Designing a nanobody against an Acinetobacter OprD family porin

The surface this nanobody covers is a stretch of β-strands and a neighboring loop, mixing charged and hydrophobic side chains. It belongs to an OprD family outer membrane porin from Acinetobacter. Every complex here is a model, and every binding outcome is a prediction rather than a measurement.

Target sequence: PDGFLPETYFINWNATGFFKEDEKSYHVMYGYDFKDYVPGLNAMVKYVYGHDFKAANGEKNHETESNVILNYAFQQPYLKGFALQYIRIDYNVKHGNDFGEDRLFVNYTKKF

Starting nanobody: EVQLVESGGGLVQAGGSLRLSCVASGIPYDSYRMAWYRQPPGNERDWVATIFREDLYYADSVKGRFTVSRDNAKNTLYLQMNSLEPEDTATYYCWDDLFNIWGQGTLVTVSS

Co-folded model of the target and the binder:
Amino acid sequence: PDGFLPETYFINWNATGFFKEDEKSYHVMYGYDFKDYVPGLNAMVKYVYGHDFKAANGEKNHETESNVILNYAFQQPYLKGFALQYIRIDYNVKHGNDFGEDRLFVNYTKKF
Amino acid sequence: EVQLVESGGGLVQAGGSLRLSCVASGIPYDSYRMAWYRQPPGNERDWVATIFREDLYYADSVKGRFTVSRDNAKNTLYLQMNSLEPEDTATYYCWDDLFNIWGQGTLVTVSS
């Protein structure tokens, strides 16, 4: 369609990262390339929900994870090949340990 | 750009062993969630094994025979497959959860 919605990165495959015994899981994933506003900037968000697996205490459990990935490739000629990548991870589980993490990378890719 | 490239597949007799490699190129990965999947001929893609940070998970059909590991310094995920059976015949795919990317696969054929 017209690029109004972040549908360019929507992938509905069975692979989620939630694979515990008896677990049923679903994900949505949206990506957006900000090229029309901020050349070099793109974002992807992902949300995964999993349920019907068992916790260590035998009770039914559920878990979620949210991921945000921001990428910015520098547009200045003297910074060609340099990019920043920010990743946010938010993992939550009913019976278990939550996890949160921020990652920031500076990457360099040389083209031959 | 980030790519996953599998290698190490081939033809092996039942009872044999193979080690698959999945090299991530483009940017280094920290340890997070990565997995191996396989697609037997004419069938759907099945989960095989996952490494989540330092935790390892296996499908029942491969537990005790397959070992997943990761070398972060080489940005490489491994799948050691021992005691191979004809039903292990499949194209094996490496998958990264954060970026939701797949490799192109490596074919493993186990002959009786």

Numbering runs sequentially along each chain, not by an antibody scheme. Substitutions are always in the binder, and each step is compared with the best design so far.

1. Problem: Do G26N and L98T give better predicted affinity than the starting design has? Solution: No, poorer. In CDR3, Leu98 rests against target Asn67, Ile87 and Ile89, whereas the smaller threonine only grazes that area. Position 26 in CDR1 stays peripheral, and the binder shifts. Lost hydrophobic packing is a plausible cause, though the substitutions are not separated.

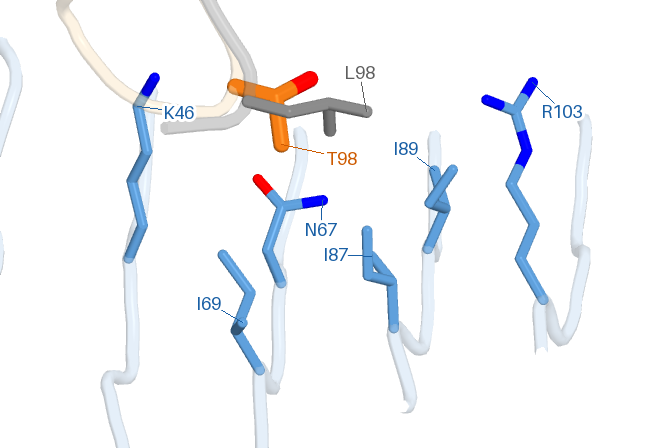
L98T near target Asn67, Ile87 and Ile89, with the old side chain gray, the new one orange and target residues blue. Dashes in these pictures mark polar contacts in a single prediction; the text follows the consensus of the predictions, so the two can differ.

2. Problem: Is R33M a predicted improvement? Solution: No, a large step backward. Arg33 in CDR1 forms a salt bridge with target Glu65 and lies against target Gly17. Methionine is long but uncharged, and the variant finds no reliable binding position, suggesting that the charge pairing matters.

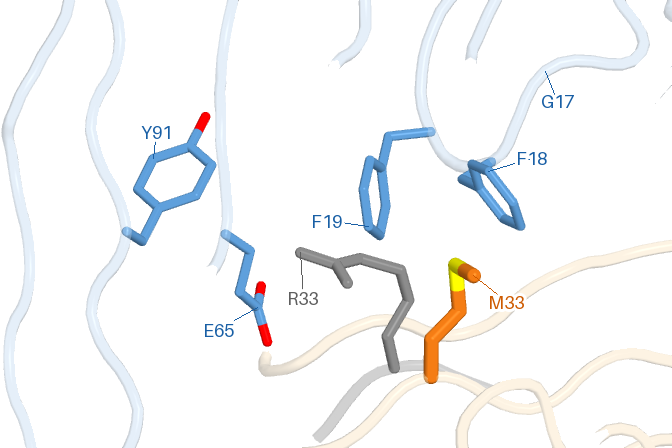
R33M beside target Gly17, Phe19 and Glu65.

3. Problem: Do G26T and L98W push predicted affinity up or down? Solution: Sharply down. Gly26 only brushes target Thr109, while Leu98 sits on the target's isoleucine patch. Tryptophan may be too bulky there, but with paired substitutions and no convincing complex, that remains an inference.

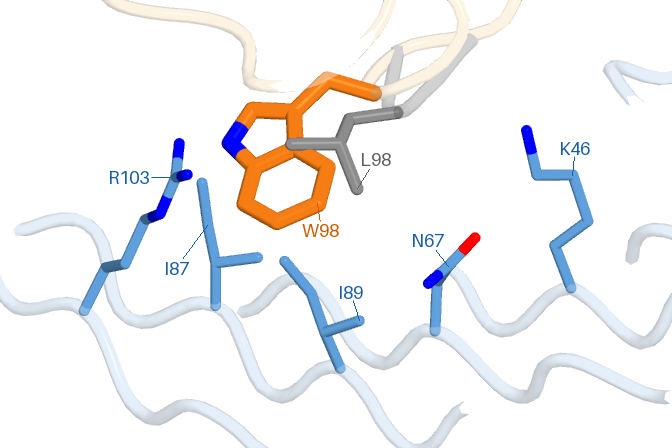
L98W laid onto the earlier pose, near target Asn67, Ile87 and Ile89.

4. Problem: Do S31E and L98Y improve modeled recognition of the target? Solution: No, it worsens greatly. Ser31 in CDR1 hydrogen-bonds to target Arg103 through backbone, which glutamate could in principle also do. Tyrosine puts another large ring in place of Leu98 and may fit poorly. The variant never settles into a clear pose, and either substitution could be responsible.

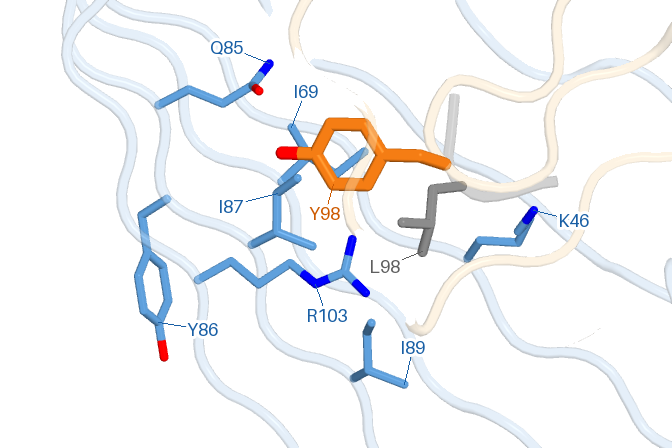
L98Y laid onto the earlier pose, near target Ile69, Ile87 and Ile89.

5. Problem: Does Y57H damage predicted binding? Solution: It doesn't; binding is about the same. Tyr57 in CDR2 leans on target Phe19, while histidine makes no lasting contact, and binder Pro28 gains packing against target Phe105. The tyrosine seems dispensable in this pose, but the starting design stays.

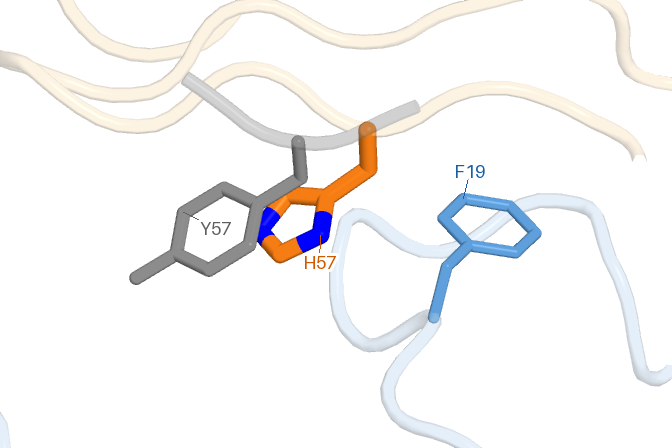
Y57H beside target Phe19.

6. Problem: Does P28N give better predicted affinity? Solution: Yes, and it is carried forward. Pro28 in CDR1 skims target Asn107, and asparagine lightly touches Phe105 through Asn107. The binder also shifts: its Trp47 reaches target Lys20 and Glu21, and its Thr50 hydrogen-bonds to the backbone of target Phe19, while some earlier contacts disappear. Removing proline may free the loop, although a similar shift accompanies the loss in step 1, so these contacts are not a full explanation.

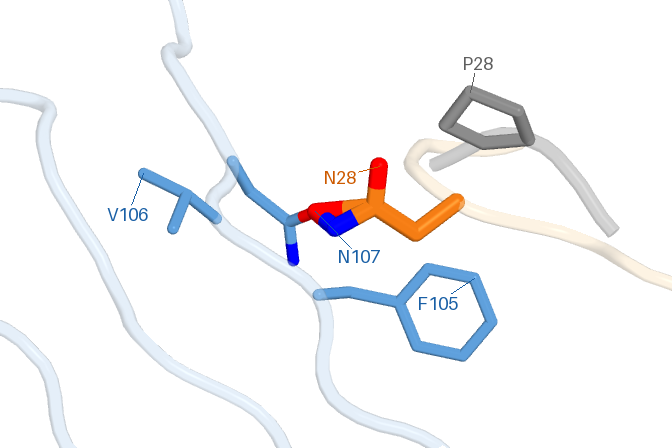
P28N near target Phe105, Val106 and Asn107.

7. Problem: Is Y32M expected to improve on the best design so far? Solution: No, it is a step backward. Tyr32 in CDR1 hydrogen-bonds to target Glu65 and nestles against target Ile89 and Phe99. Methionine keeps only the Ile89 contact. This spot appears to want both a ring and a hydroxyl.

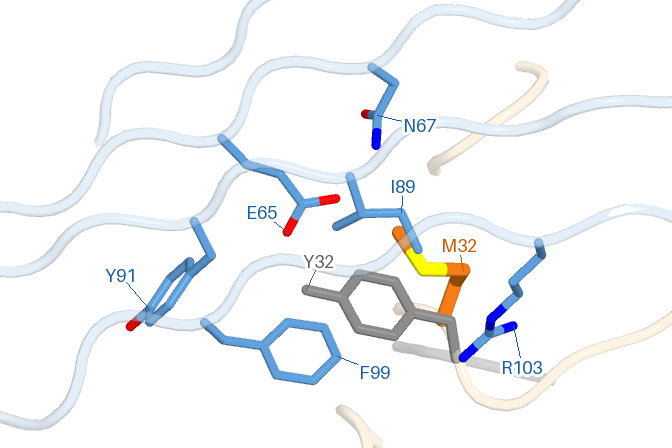
Y32M among target Glu65, Ile89 and Phe99.

8. Problem: Which way do Y32Q and A59H move predicted affinity? Solution: Far down. Glutamine can hydrogen-bond but lacks the flat ring of Tyr32, and histidine adds bulk in CDR2 where Ala59 just reaches target Glu21. No dependable complex emerges. Losing the tyrosine is a likely contributor, given step 7.

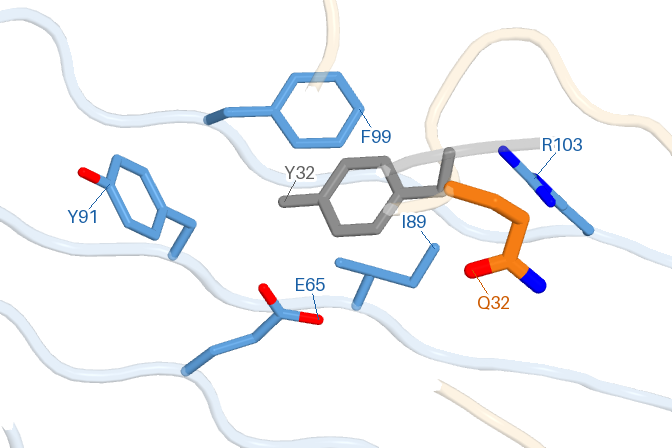
Y32Q near target Glu65, Ile89 and Phe99.

9. Problem: Do Y32L and L98Y bring better predicted recognition? Solution: No, it is much worse. Leucine cannot supply Tyr32's hydrogen bond to target Glu65, and tyrosine may crowd Leu98's place on target Ile87 and Ile89. Both original residues touch Ile89, so this pair may disrupt one patch from two sides. The model cannot place the variant with confidence.

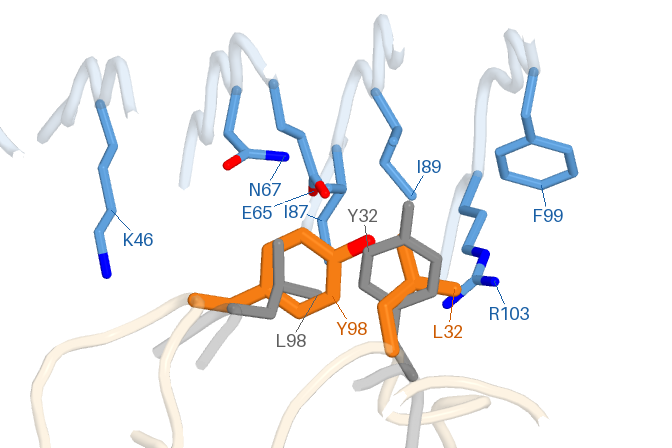
Y32L and L98Y near target Glu65, Asn67, Ile87 and Ile89.

10. Problem: Does Y57H harm predicted binding now that Asn28 is present? Solution: It does, severely. In the shifted pose, Tyr57 lies against target Lys20 rather than Phe19, and the histidine variant has no reliable pose. Compared with step 5, this suggests that a residue's importance depends on how the whole binder sits.

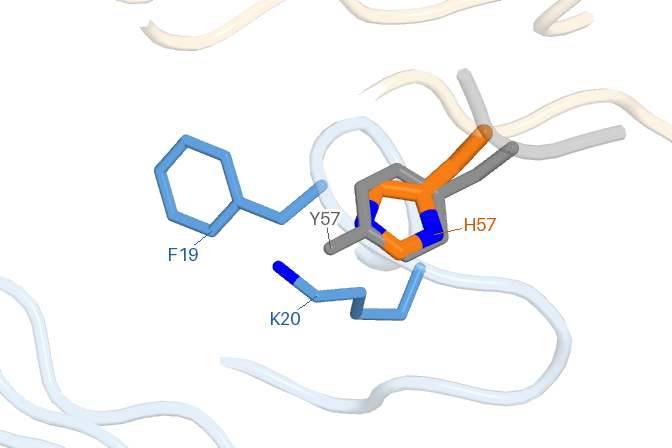
Y57H beside target Phe19 and Lys20.

11. Problem: Do I27D and D97N yield better predicted affinity? Solution: Yes, and both are kept. Asp97 in CDR3 forms a salt bridge with target Lys46 but sits near the equally negative target Glu65. Neutral asparagine hydrogen-bonds to both and touches target Phe19, while binder Tyr32 gains a hydrogen bond to target Asn67. Position 27 in CDR1 remains marginal. Relief of repulsion is a reasonable explanation, though neither substitution is tested alone.

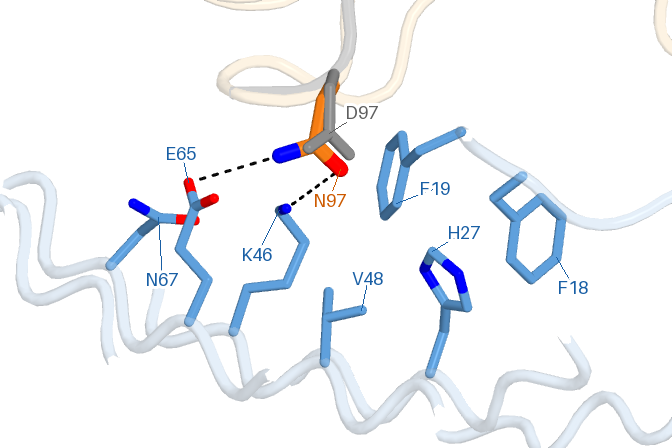
D97N among target Phe19, Lys46 and Glu65.

12. Problem: Are F99Y and N100V a predicted improvement? Solution: Yes, and both carry forward. In CDR3, binder Phe99 presses on target Ile69 and Ile87, which tyrosine touches only lightly. Val100 gives up asparagine's hydrogen bond to target Tyr9, keeps contact with target Met29 and adds target Lys46. Valine may suit methionine and lysine's hydrocarbon stem, but the credit belongs to the pair.

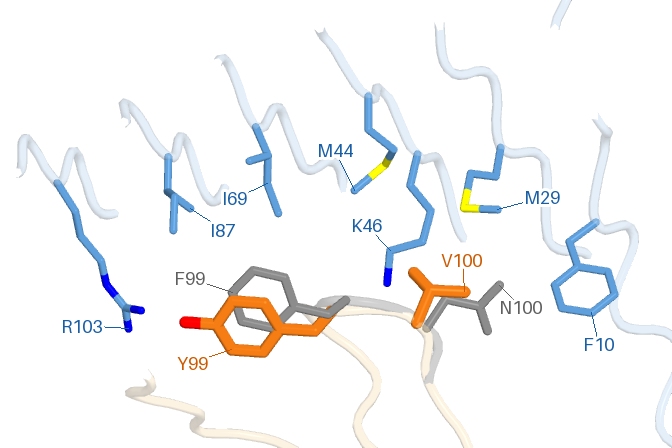
F99Y and N100V near target Met29, Lys46, Ile69 and Ile87.

13. Problem: Do N28S and T50S raise or lower expected affinity? Solution: They lower it greatly. Asn28 now rests on target Phe105 and hydrogen-bonds to target Asn107, while Thr50 in CDR2 both packs against target Phe19 and bonds to its backbone. Serine offers less reach at one site and no methyl group at the other, perhaps explaining why no clear pose survives.

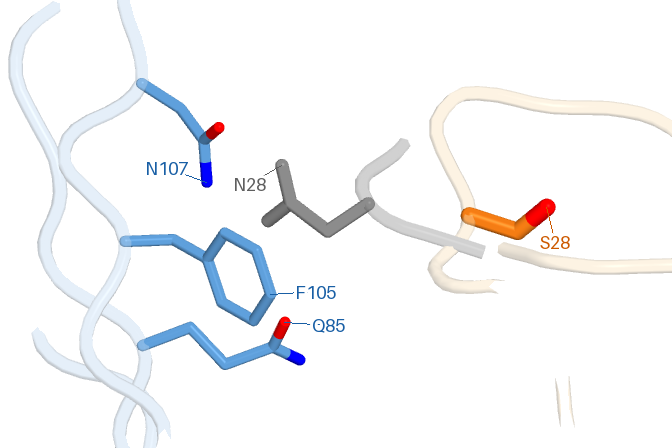
N28S laid onto the earlier pose, near target Phe105 and Asn107.

14. Problem: Do A35W and T50N help modeled recognition? Solution: No, it deteriorates badly. Ala35 at the end of CDR1 and Thr50 both contact target Phe19. Tryptophan probably takes up the room that ring needs, and asparagine, like serine, lacks threonine's methyl group. Without a trustworthy complex, their effects cannot be separated.

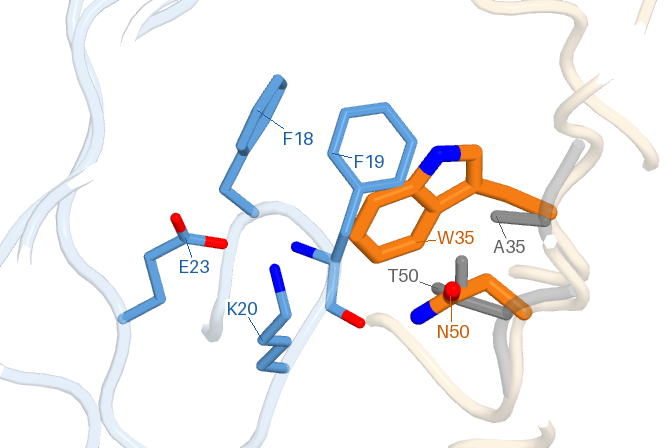
A35W and T50N laid onto the earlier pose, near target Phe18, Phe19 and Lys20.

15. Problem: Do L98S and V100A hurt predicted binding? Solution: They do, heavily. Leu98 covers target Asn67, Ile87 and Ile89, and Val100 meets target Met29 and Lys46. Shrinking both presumably strips too much hydrophobic surface from CDR3, and the variant fails to dock convincingly.

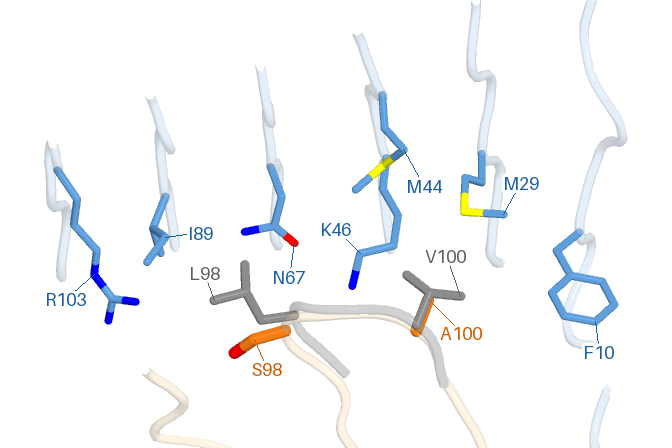
L98S and V100A laid onto the earlier pose, near target Met29, Lys46, Asn67 and Ile89.

16. Problem: Do F52M and Y99R give better computed affinity? Solution: No, far poorer. Phe52 in CDR2 packs against the rings of target Tyr91 and Phe99, a fit that methionine may not reproduce. Arginine replaces binder Tyr99 near target Arg103, where it could be repelled. No reliable pose is available to distinguish these explanations.

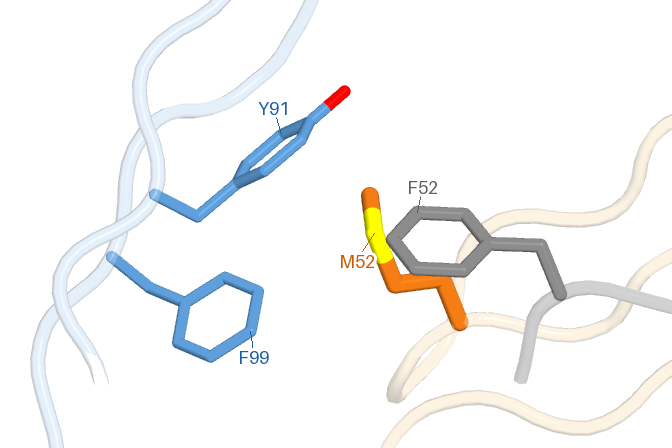
F52M beside target Tyr91 and Phe99.

17. Problem: Is Y58W a predicted improvement? Solution: No, it is roughly equal and is not kept. Both tyrosine and tryptophan at this CDR2 position merely graze target Glu21, so the larger ring probably has little to engage.

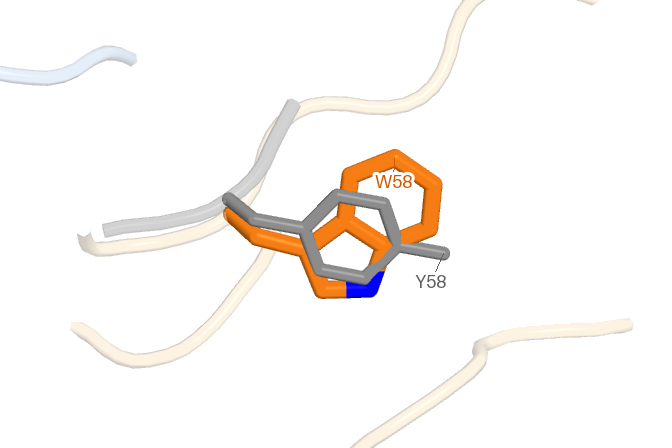
Y58W, with no target residue close enough to be drawn.

The best design overall comes from step 12 and carries I27D, P28N, D97N, F99Y and N100V. It is predicted to bind far better than the start, with a confidently modeled interface.

Final nanobody: EVQLVESGGGLVQAGGSLRLSCVASGDNYDSYRMAWYRQPPGNERDWVATIFREDLYYADSVKGRFTVSRDNAKNTLYLQMNSLEPEDTATYYCWDNLYVIWGQGTLVTVSS

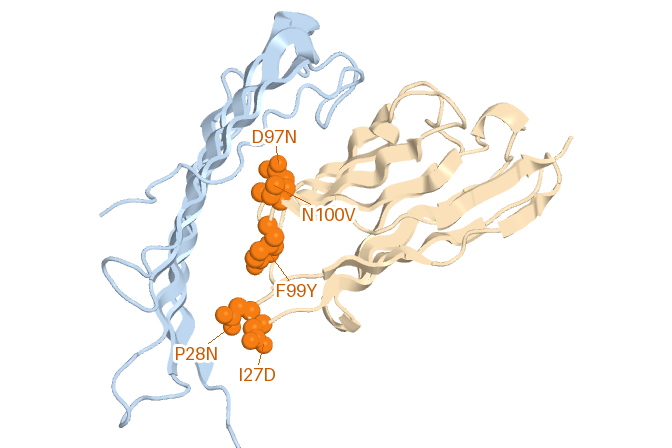
The final complex, with the target pale blue, the binder pale orange and side chains that differ from the start as orange spheres.

So what does this target want? Around its Glu65, the predictions favor a positive charge from binder Arg33, which also pairs with target Glu63, and a ring with a hydroxyl from Tyr32. They also favor neutral Asn97, introduced alongside Asp27, between target Lys46 and Glu65.

On the hydrophobic strands, they favor medium-sized aliphatic side chains: Leu98 on target Ile87 and Ile89, and Val100 on target Met29. Binder Phe52 meets the target's aromatic rings, and Asn28 bonds to target Asn107. At the target loop, binder Ala35, Trp47, Thr50 and Trp95 surround Phe19, while Tyr57 rests on Lys20.

The models argue against removing Arg33 or Tyr32, or putting histidine at 57 in the final pose. With less certainty, because the substitutions come in pairs, they also disfavor large rings or small polar residues at 98, bulk at 35, and replacing Thr50 or Phe52.